Student: The target is the ribonuclease P protein component from the Bacteroidota/Chlorobiota group.

Target sequence: MILRGKDNFTRIFSEARPVYGKQIDMRYIFFDDPAEGFKIAFIAGKKTGKAARRNRIKRLMREAYRLNRHNLEKSVAESGVGFHGALIARRSDTSYKTVEQDIIKLLDRAAKDPILAGAGQ

Starting nanobody, numbered sequentially along its chain: QVQLQESGGGLVQAGGSLRLSCAASGRTSSINAMGWFRQAPGKEREFVATIFLRSGRAYYTDSVKGRFTISRDNAKNTVYLQMNSLKPDDTAVYYCAASQYGLSLFSLPDSYKYWGQGTQVTVSS

Predicted starting complex, target first:
């Protein structure tokens, strides 16, 4: 499910812990209420390029996410928390292989977050 | 819009126990988690424990696991830190903290919007 809304984006950028890849960053927030759902956004700001370039990098991030999302989504579901996250491109002039390598590492880090690591069981 | 008030600090001998309380007032319905940090002289503020108010999920720093227990009483908008088997190294000012809406990392002070003024805990050897 796609994260939407200006207040949600403001919260992610002001309050969420940044996790850095080589060219993609991730930010996320957990919620005690699972009704907040699992939501993720794919963001490329205007400074990363023109609209076609931004749309391309967002498509690459979405595809890499779809292929590598299972462990994170399973971990969040098993922990019974809500999750809002964002994958944020710092550049648009990069290959799918580089995007996917970043996404794999970022999603693995999020799936192993201490909030998910069974301490709340 | 949320005020936090700690109580229960004091002087205790090593091996002893104390219970800290933190009462929340104001717009408490938006509080997602409440927890405790501590700061000893010459050290940075350190995470101790936090609890999600809805579920009761609790998280602890390793050095207090098995000795400290965080709990909540939602009817009183209060969280407690039961501190057992206290050691001189536990000496610090203990601060109550509360997060609004969500929590990104329970061990980081920046995850918490509201803070109390602190209560001194001193453990004599």
């Amino acid at each position: 499910m796609i994260l939407r809304g200006k207040d949600n984006f403001t919260r992610i950028f002001s309050e969420a812990r940044p996790v850095y890849g080589k060219q993609i960053d991730m930010r996320y927030i957990f919620f005690d209420d699972p009704a907040e759902g699992f939501k993720i956004a794919f963001i490329a700001g205007k400074k990363t390029g023109k609209a076609a370039r931004r749309n391309r990098i967002k498509r690459l991030m979405r595809e890499a996410y779809r292929l590598n999302r299972h462990n994170l989504e399973k971990s969040v579901a098993e922990s019974g928390v809500g999750f809002h996250g964002a994958l944020i491109a710092r550049r648009s002039d990069t290959s799918y292989k580089t995007v996917e390598q970043d996404i794999i590492k970022l999603l693995d880090r999020a799936a192993k977050d201490p909030i998910l690591a069974g301490a709340g069981q | 819009q949320v005020q936090l008030q700690e109580s229960g600090g004091g002087l205790v001998q090593a091996g002893g126990s104390l219970r800290l309380s933190c009462a929340a007032s104001g717009r408490t319905s938006s509080i997602n988690a409440m927890g405790w940090f501590r700061q000893a002289p010459g050290k940075e503020r350190e995470f101790v424990a936090t609890i999600f108010l809805r579920s009761g999920r609790a998280y602890y720093t390793d050095s207090v696991k098995g000795r400290f227990t965080i709990s909540r009483d939602n009817a009183k908008n209060t969280v407690y830190l039961q501190m057992n088997s206290l050691k001189p190294d536990d000496t610090a000012v203990y601060y109550c903290a509360a997060s609004q809406y969500g929590l990104s990392l329970f061990s980081l002070p920046d995850s918490y919007k509201y803070w109390g003024q602190g209560t001194q805990v001193t453990v004599s050897s």

All structures and binding outcomes here are computed predictions, not measurements.

Would the binder mutations R54F and Y59D hurt how it sticks to the target?

Tutor: Yes, they are predicted to hurt badly. The binder's R54, in CDR2, forms a salt bridge with target D33, while its Y59 lies against target I115 and A119 and hydrogen-bonds to the I115 backbone. The mutant has no reliable modelled pose. Losing either the positive charge or the tyrosine ring could be responsible.

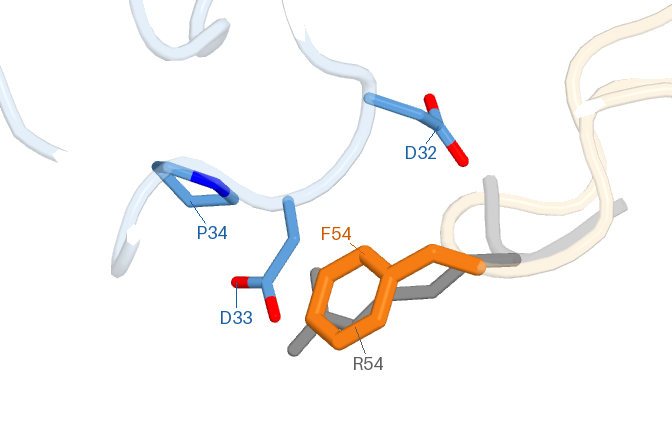
R54F beside target D32, D33 and P34, with the old side chain gray, the new one orange and target residues blue. Dashes in these pictures mark polar contacts in a single prediction; the discussion ignores those that don't recur across predictions.

Student: Do R54S and F106P strengthen the binding of the starting design?

Tutor: Yes, predicted binding strengthens, making this the best design so far. The binder's S54 gives up the salt bridge but keeps its backbone hydrogen bond to target D32. In CDR3, P106 rests on target P114 and I115 as phenylalanine did. Binder Y101 gains contact with target E15, and binder S104 with target Y28, although binder N32 and Y59 lose hydrogen bonds. Proline may stiffen the loop usefully, but neither mutation can be credited alone.

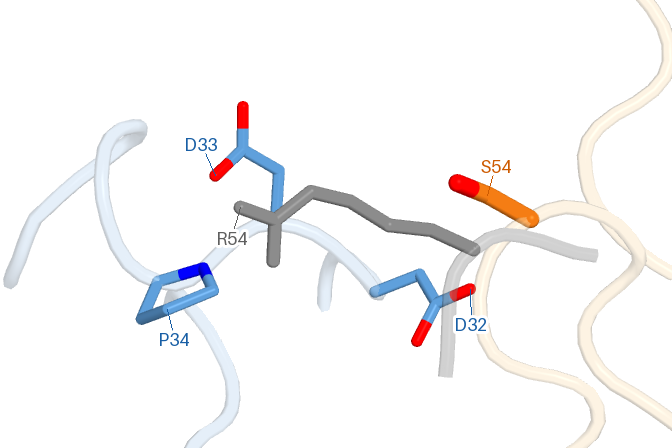
R54S beside target D32, D33 and P34.

Student: With those carried forward, how does adding S54T and A58I compare?

Tutor: It probably underperforms the best design so far. Threonine preserves the backbone hydrogen bond to target D32. However, the binder's A58 has a backbone-to-backbone bond with target G120, and I58 makes no lasting contact. That loss may explain the decline.

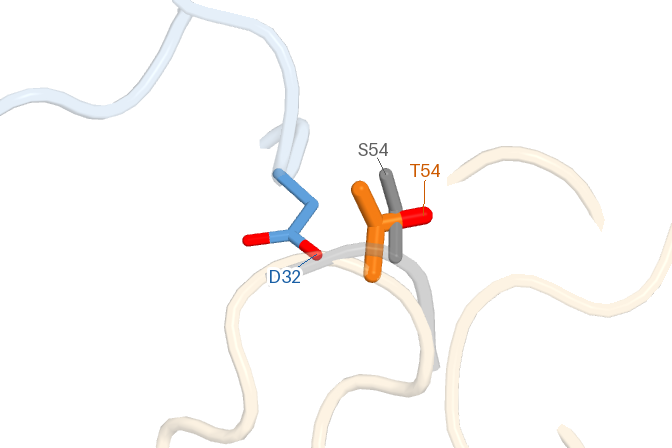
S54T beside target D32.

Student: Do Y59R and L105V leave binding unchanged?

Tutor: No, predicted binding drops sharply. Binder Y59 leans on target I115, and binder L105 on target Y28, with a backbone hydrogen bond to target D113. No dependable pose emerges for the mutant, so it is only an inference that a charged arginine and a shorter valine suit these surfaces poorly.

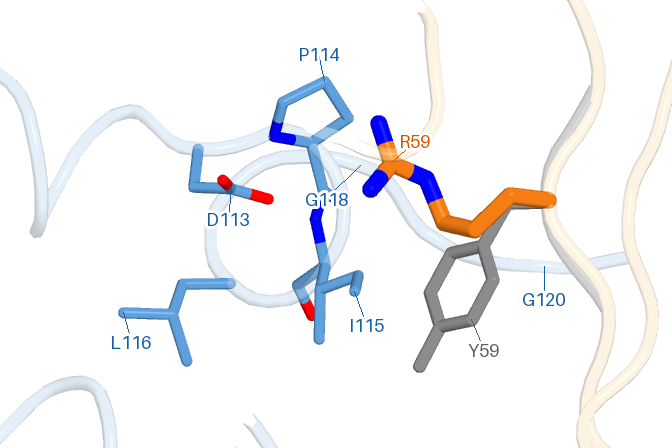
Y59R, with the mutant laid onto the earlier design's pose, near target P114, I115 and G118.

Student: Can the P106G mutant out-bind the best design so far?

Tutor: No, it is predicted to fall far short. The proline ring sits against target P114 and I115, whereas glycine only grazes I115. Binder S104 also loses contact with target F30, though binder L105 picks up target V19. Glycine removes both nonpolar surface and backbone restraint, and either could matter.

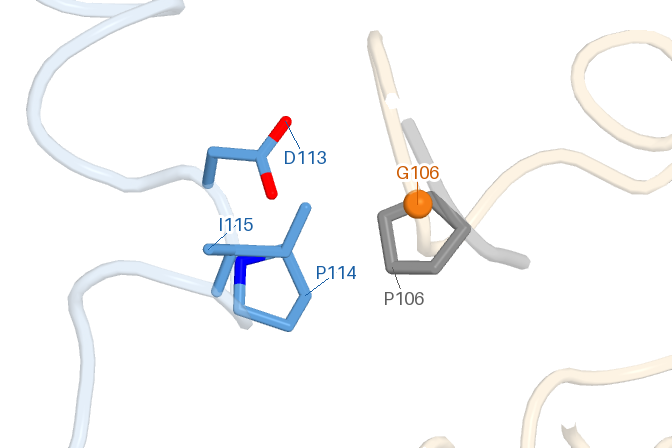
P106G beside target D113, P114 and I115.

Student: Would L108G hurt binding?

Tutor: Yes, it is predicted to hurt a great deal. This CDR3 leucine only brushes target R17, yet the mutant cannot be placed reliably on the target. The contacts don't explain that; perhaps leucine supports the loop's own shape.

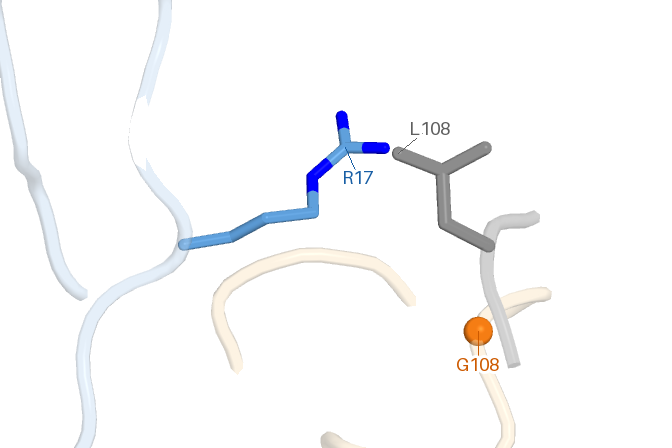
L108G beside target R17.

Student: Does F52P strengthen binding?

Tutor: No, modelled binding gets much weaker. In CDR2, the F52 ring spans target D32 and I115, and with proline there is no trustworthy pose. Proline lacks that reach and may also distort the backbone leading into the loop.

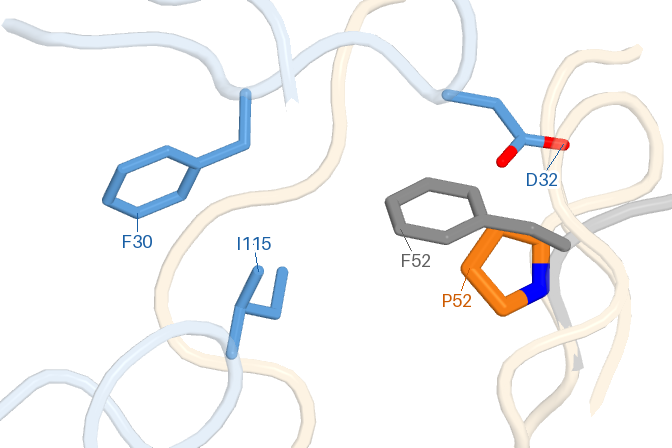
F52P, with the mutant laid onto the earlier design's pose, near target F30, D32 and I115.

Student: How does the mutant with Q100R and S107G compare with the best design so far?

Tutor: It probably outperforms it, and both mutations are carried forward. The binder's Q100, in CDR3, scarcely reaches E15 on a target helix. The longer, positively charged arginine lies against that glutamate and forms a salt bridge. Binder position 107 has no stable target contact before or after. The salt bridge is the likelier explanation, though glycine could contribute through loop shape.

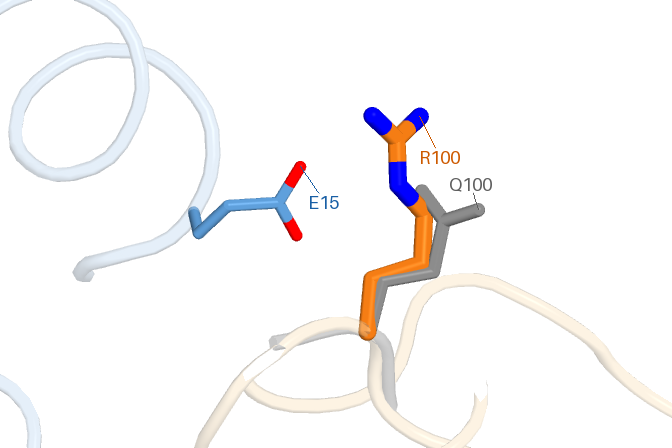
Q100R beside target E15.

Student: Do G102Y and P106G leave binding unchanged?

Tutor: No, predicted binding goes far down. Where binder G102 hardly meets the target, tyrosine hydrogen-bonds to target R11 and presses against R11, I29 and F31. But binder G106 loses proline's hold on target P114 and I115, the pose shifts, and binder S54 loses its bond to target D32. Since P106G is already damaging alone, the tyrosine's own effect is unclear.

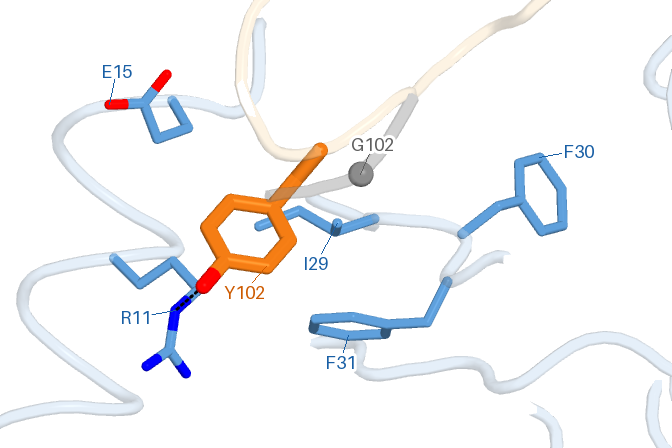
G102Y among target R11, I29, F30 and F31.

Student: Can the mutant with F52Y and S54Y out-bind the best design so far?

Tutor: No, it is expected to fall well short. Both binder positions keep their contacts, while Y52 adds a hydrogen bond to the backbone of target F30 and Y54 settles against target D32. These contacts don't account for the large drop, so a busier interface need not be a better one.

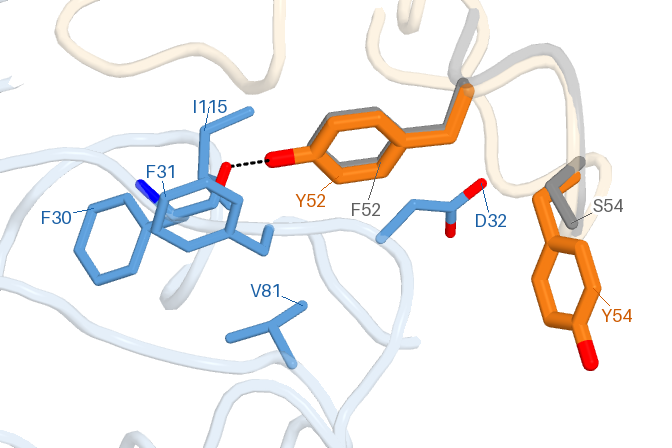
F52Y and S54Y near target F30, D32 and I115.

Student: Would S55G and L103F hurt how the binder sticks?

Tutor: Yes, the predicted harm is large. Binder F103 keeps the backbone pairing with F30 on a target strand and adds contact with target I115. Glycine, however, removes the serine hydroxyl that bonds to target D32, and binder S54 loses its backbone bond there too. A looser grip on that aspartate may outweigh the contacts gained, although the bulkier phenylalanine could share the blame.

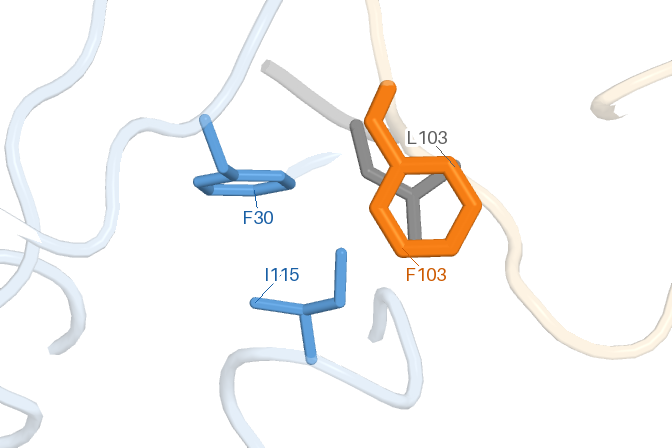
L103F beside target F30 and I115.

Student: Does N32S strengthen binding?

Tutor: Yes, it is predicted to, and this mutant becomes the best design so far. The binder's residue 32, in CDR1, only skims target D32 as either asparagine or serine. Elsewhere, binder L103 gains contact with target I115. The benefit may be indirect, since the serine's own contacts don't explain it.

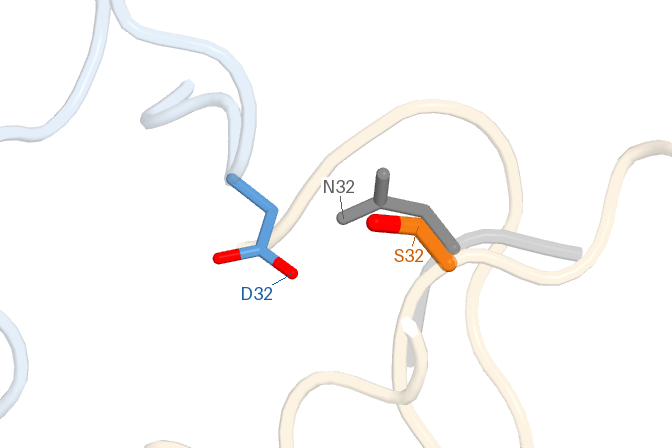
Binder N32S beside target D32.

Student: How do Y59W and L105V fare against that design?

Tutor: They probably underperform it. Binder Y59 now covers target P114, I115, G118 and A119. Tryptophan hydrogen-bonds to the P114 backbone but lies only against I115. Valine keeps the backbone bond to target D113 while losing leucine's contact with target Y28. Poorer packing at either site could be the cause.

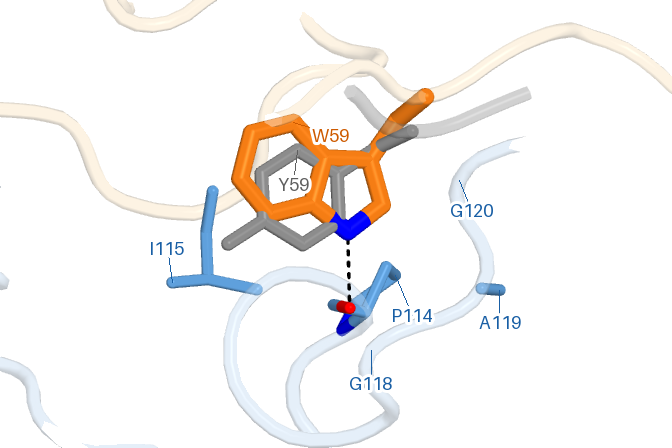
Y59W near target P114, I115, G118 and A119.

Student: Do F52V and P106Y leave binding unchanged?

Tutor: No, computed binding falls steeply, with no convincing pose. Binder F52 and P106 both touch target I115. Valine may be too short to replace the phenyl ring, and tyrosine lacks proline's rigidity. The starting design accommodates phenylalanine at 106, so bulk alone is a doubtful explanation.

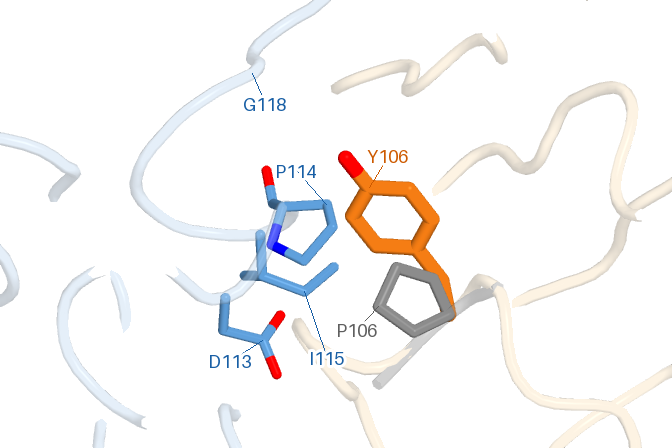
P106Y, with the mutant laid onto the earlier design's pose, near target D113, P114 and I115.

Student: Can the P106N mutant out-bind the best design so far?

Tutor: No, it falls far short in the predictions. Asparagine meets target V19 instead of P114 and I115. Binder L105 takes over those contacts but leaves target Y28, and binder S104 no longer rests on target F30. This rearrangement suggests that proline helps hold its CDR3 neighbours in place.

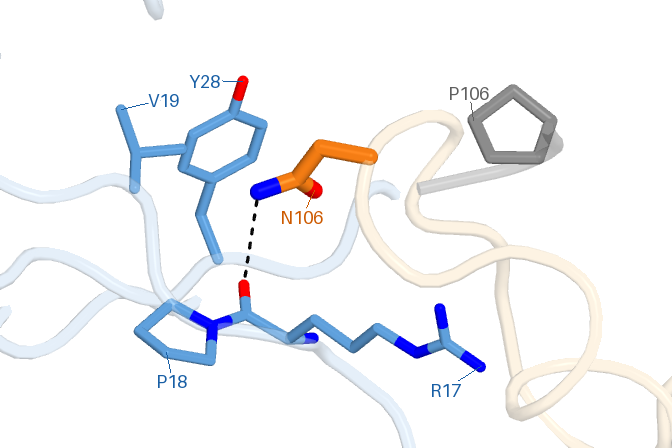
P106N, with the old binder laid onto the new pose, near target R17, P18, V19 and Y28.

Student: Would R100N together with P106N hurt binding?

Tutor: Yes, the pair is predicted to hurt severely. Binder N100 trades the salt bridge with target E15 for a hydrogen bond to target R11. Binder N106 bonds to target Y28, R109 and D113, but the pose shifts and proline's contacts with target P114 and I115 disappear. The new polar bonds apparently cannot replace the charge pairing and nonpolar fit.

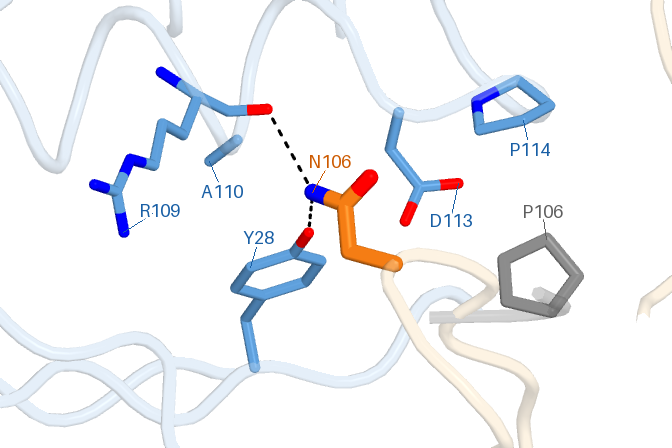
P106N, with the old binder laid onto the new pose, near target Y28, R109 and D113.

Student: How does the mutant with R100N and S104H compare with the best design so far?

Tutor: It probably underperforms it. Neutral asparagine loses the salt bridge to target E15, although binder K113 forms one instead. Histidine keeps serine's contacts with target Y28 and reaches target A16 and R17, but gives up target F30. Binder L105 also comes away from target Y28. Either mutation could be the costly one.

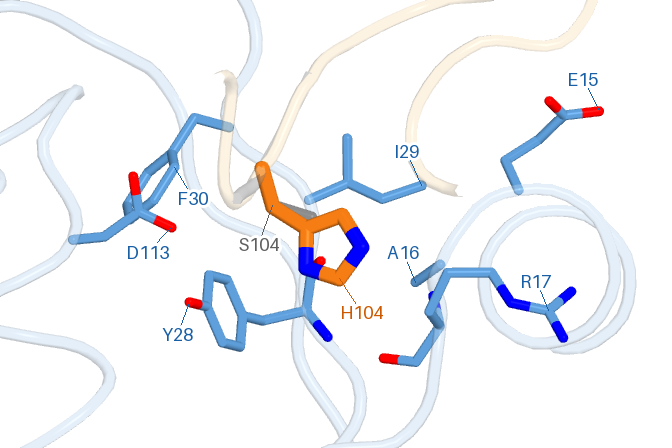
S104H among target A16, R17, Y28 and F30.

Student: Which design is best overall?

Tutor: The one carrying N32S, R54S, Q100R, F106P and S107G. It is predicted to bind far better than the starting design, and its interface is modelled with confidence.

Final sequence: QVQLQESGGGLVQAGGSLRLSCAASGRTSSISAMGWFRQAPGKEREFVATIFLSSGRAYYTDSVKGRFTISRDNAKNTVYLQMNSLKPDDTAVYYCAASRYGLSLPGLPDSYKYWGQGTQVTVSS

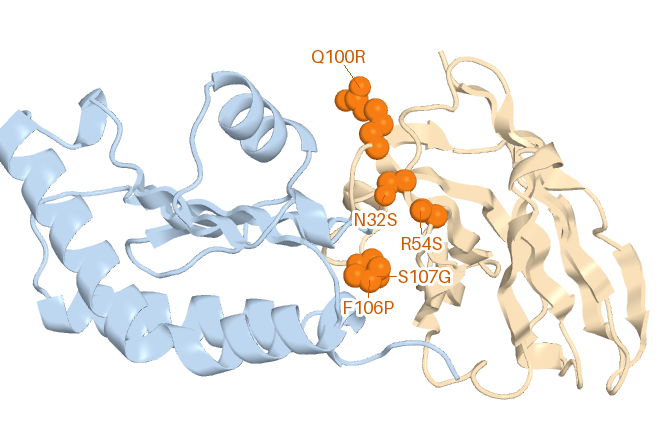
The final complex, with the target pale blue, the binder pale orange and side chains that differ from the start as orange spheres.

Student: What does this target want from a binder?

Tutor: The predictions favor a CDR3 that lies along the target strand from Y28 to F30. Binder L103 pairs backbones with F30, the small S104 touches both residues, and L105 supplies a nonpolar side chain long enough to reach Y28. They also favor rings around target P114 and I115: phenylalanine at binder position 52, tyrosine at 59 and a rigid proline at 106.

Around that core, they favor complementary polar groups. Binder S54 and S55 hydrogen-bond to target D32, binder R100 pairs with target E15, and binder D110 with target R17. The binder's aromatic Y101 lies against target R11 and E15. Serine at binder position 32 and leucine at 108 are worth keeping despite little direct contact.

The clearest things to avoid in the binder are glycine or asparagine at 106, glycine at 108 and proline at 52. Charged residues at 59, larger residues at 54, glycine at 55 and valine at 105 are suspect, though they appear only alongside other mutations. Extra hydrogen bonds or bigger side chains are not expected to pay when they come at the cost of the existing fit.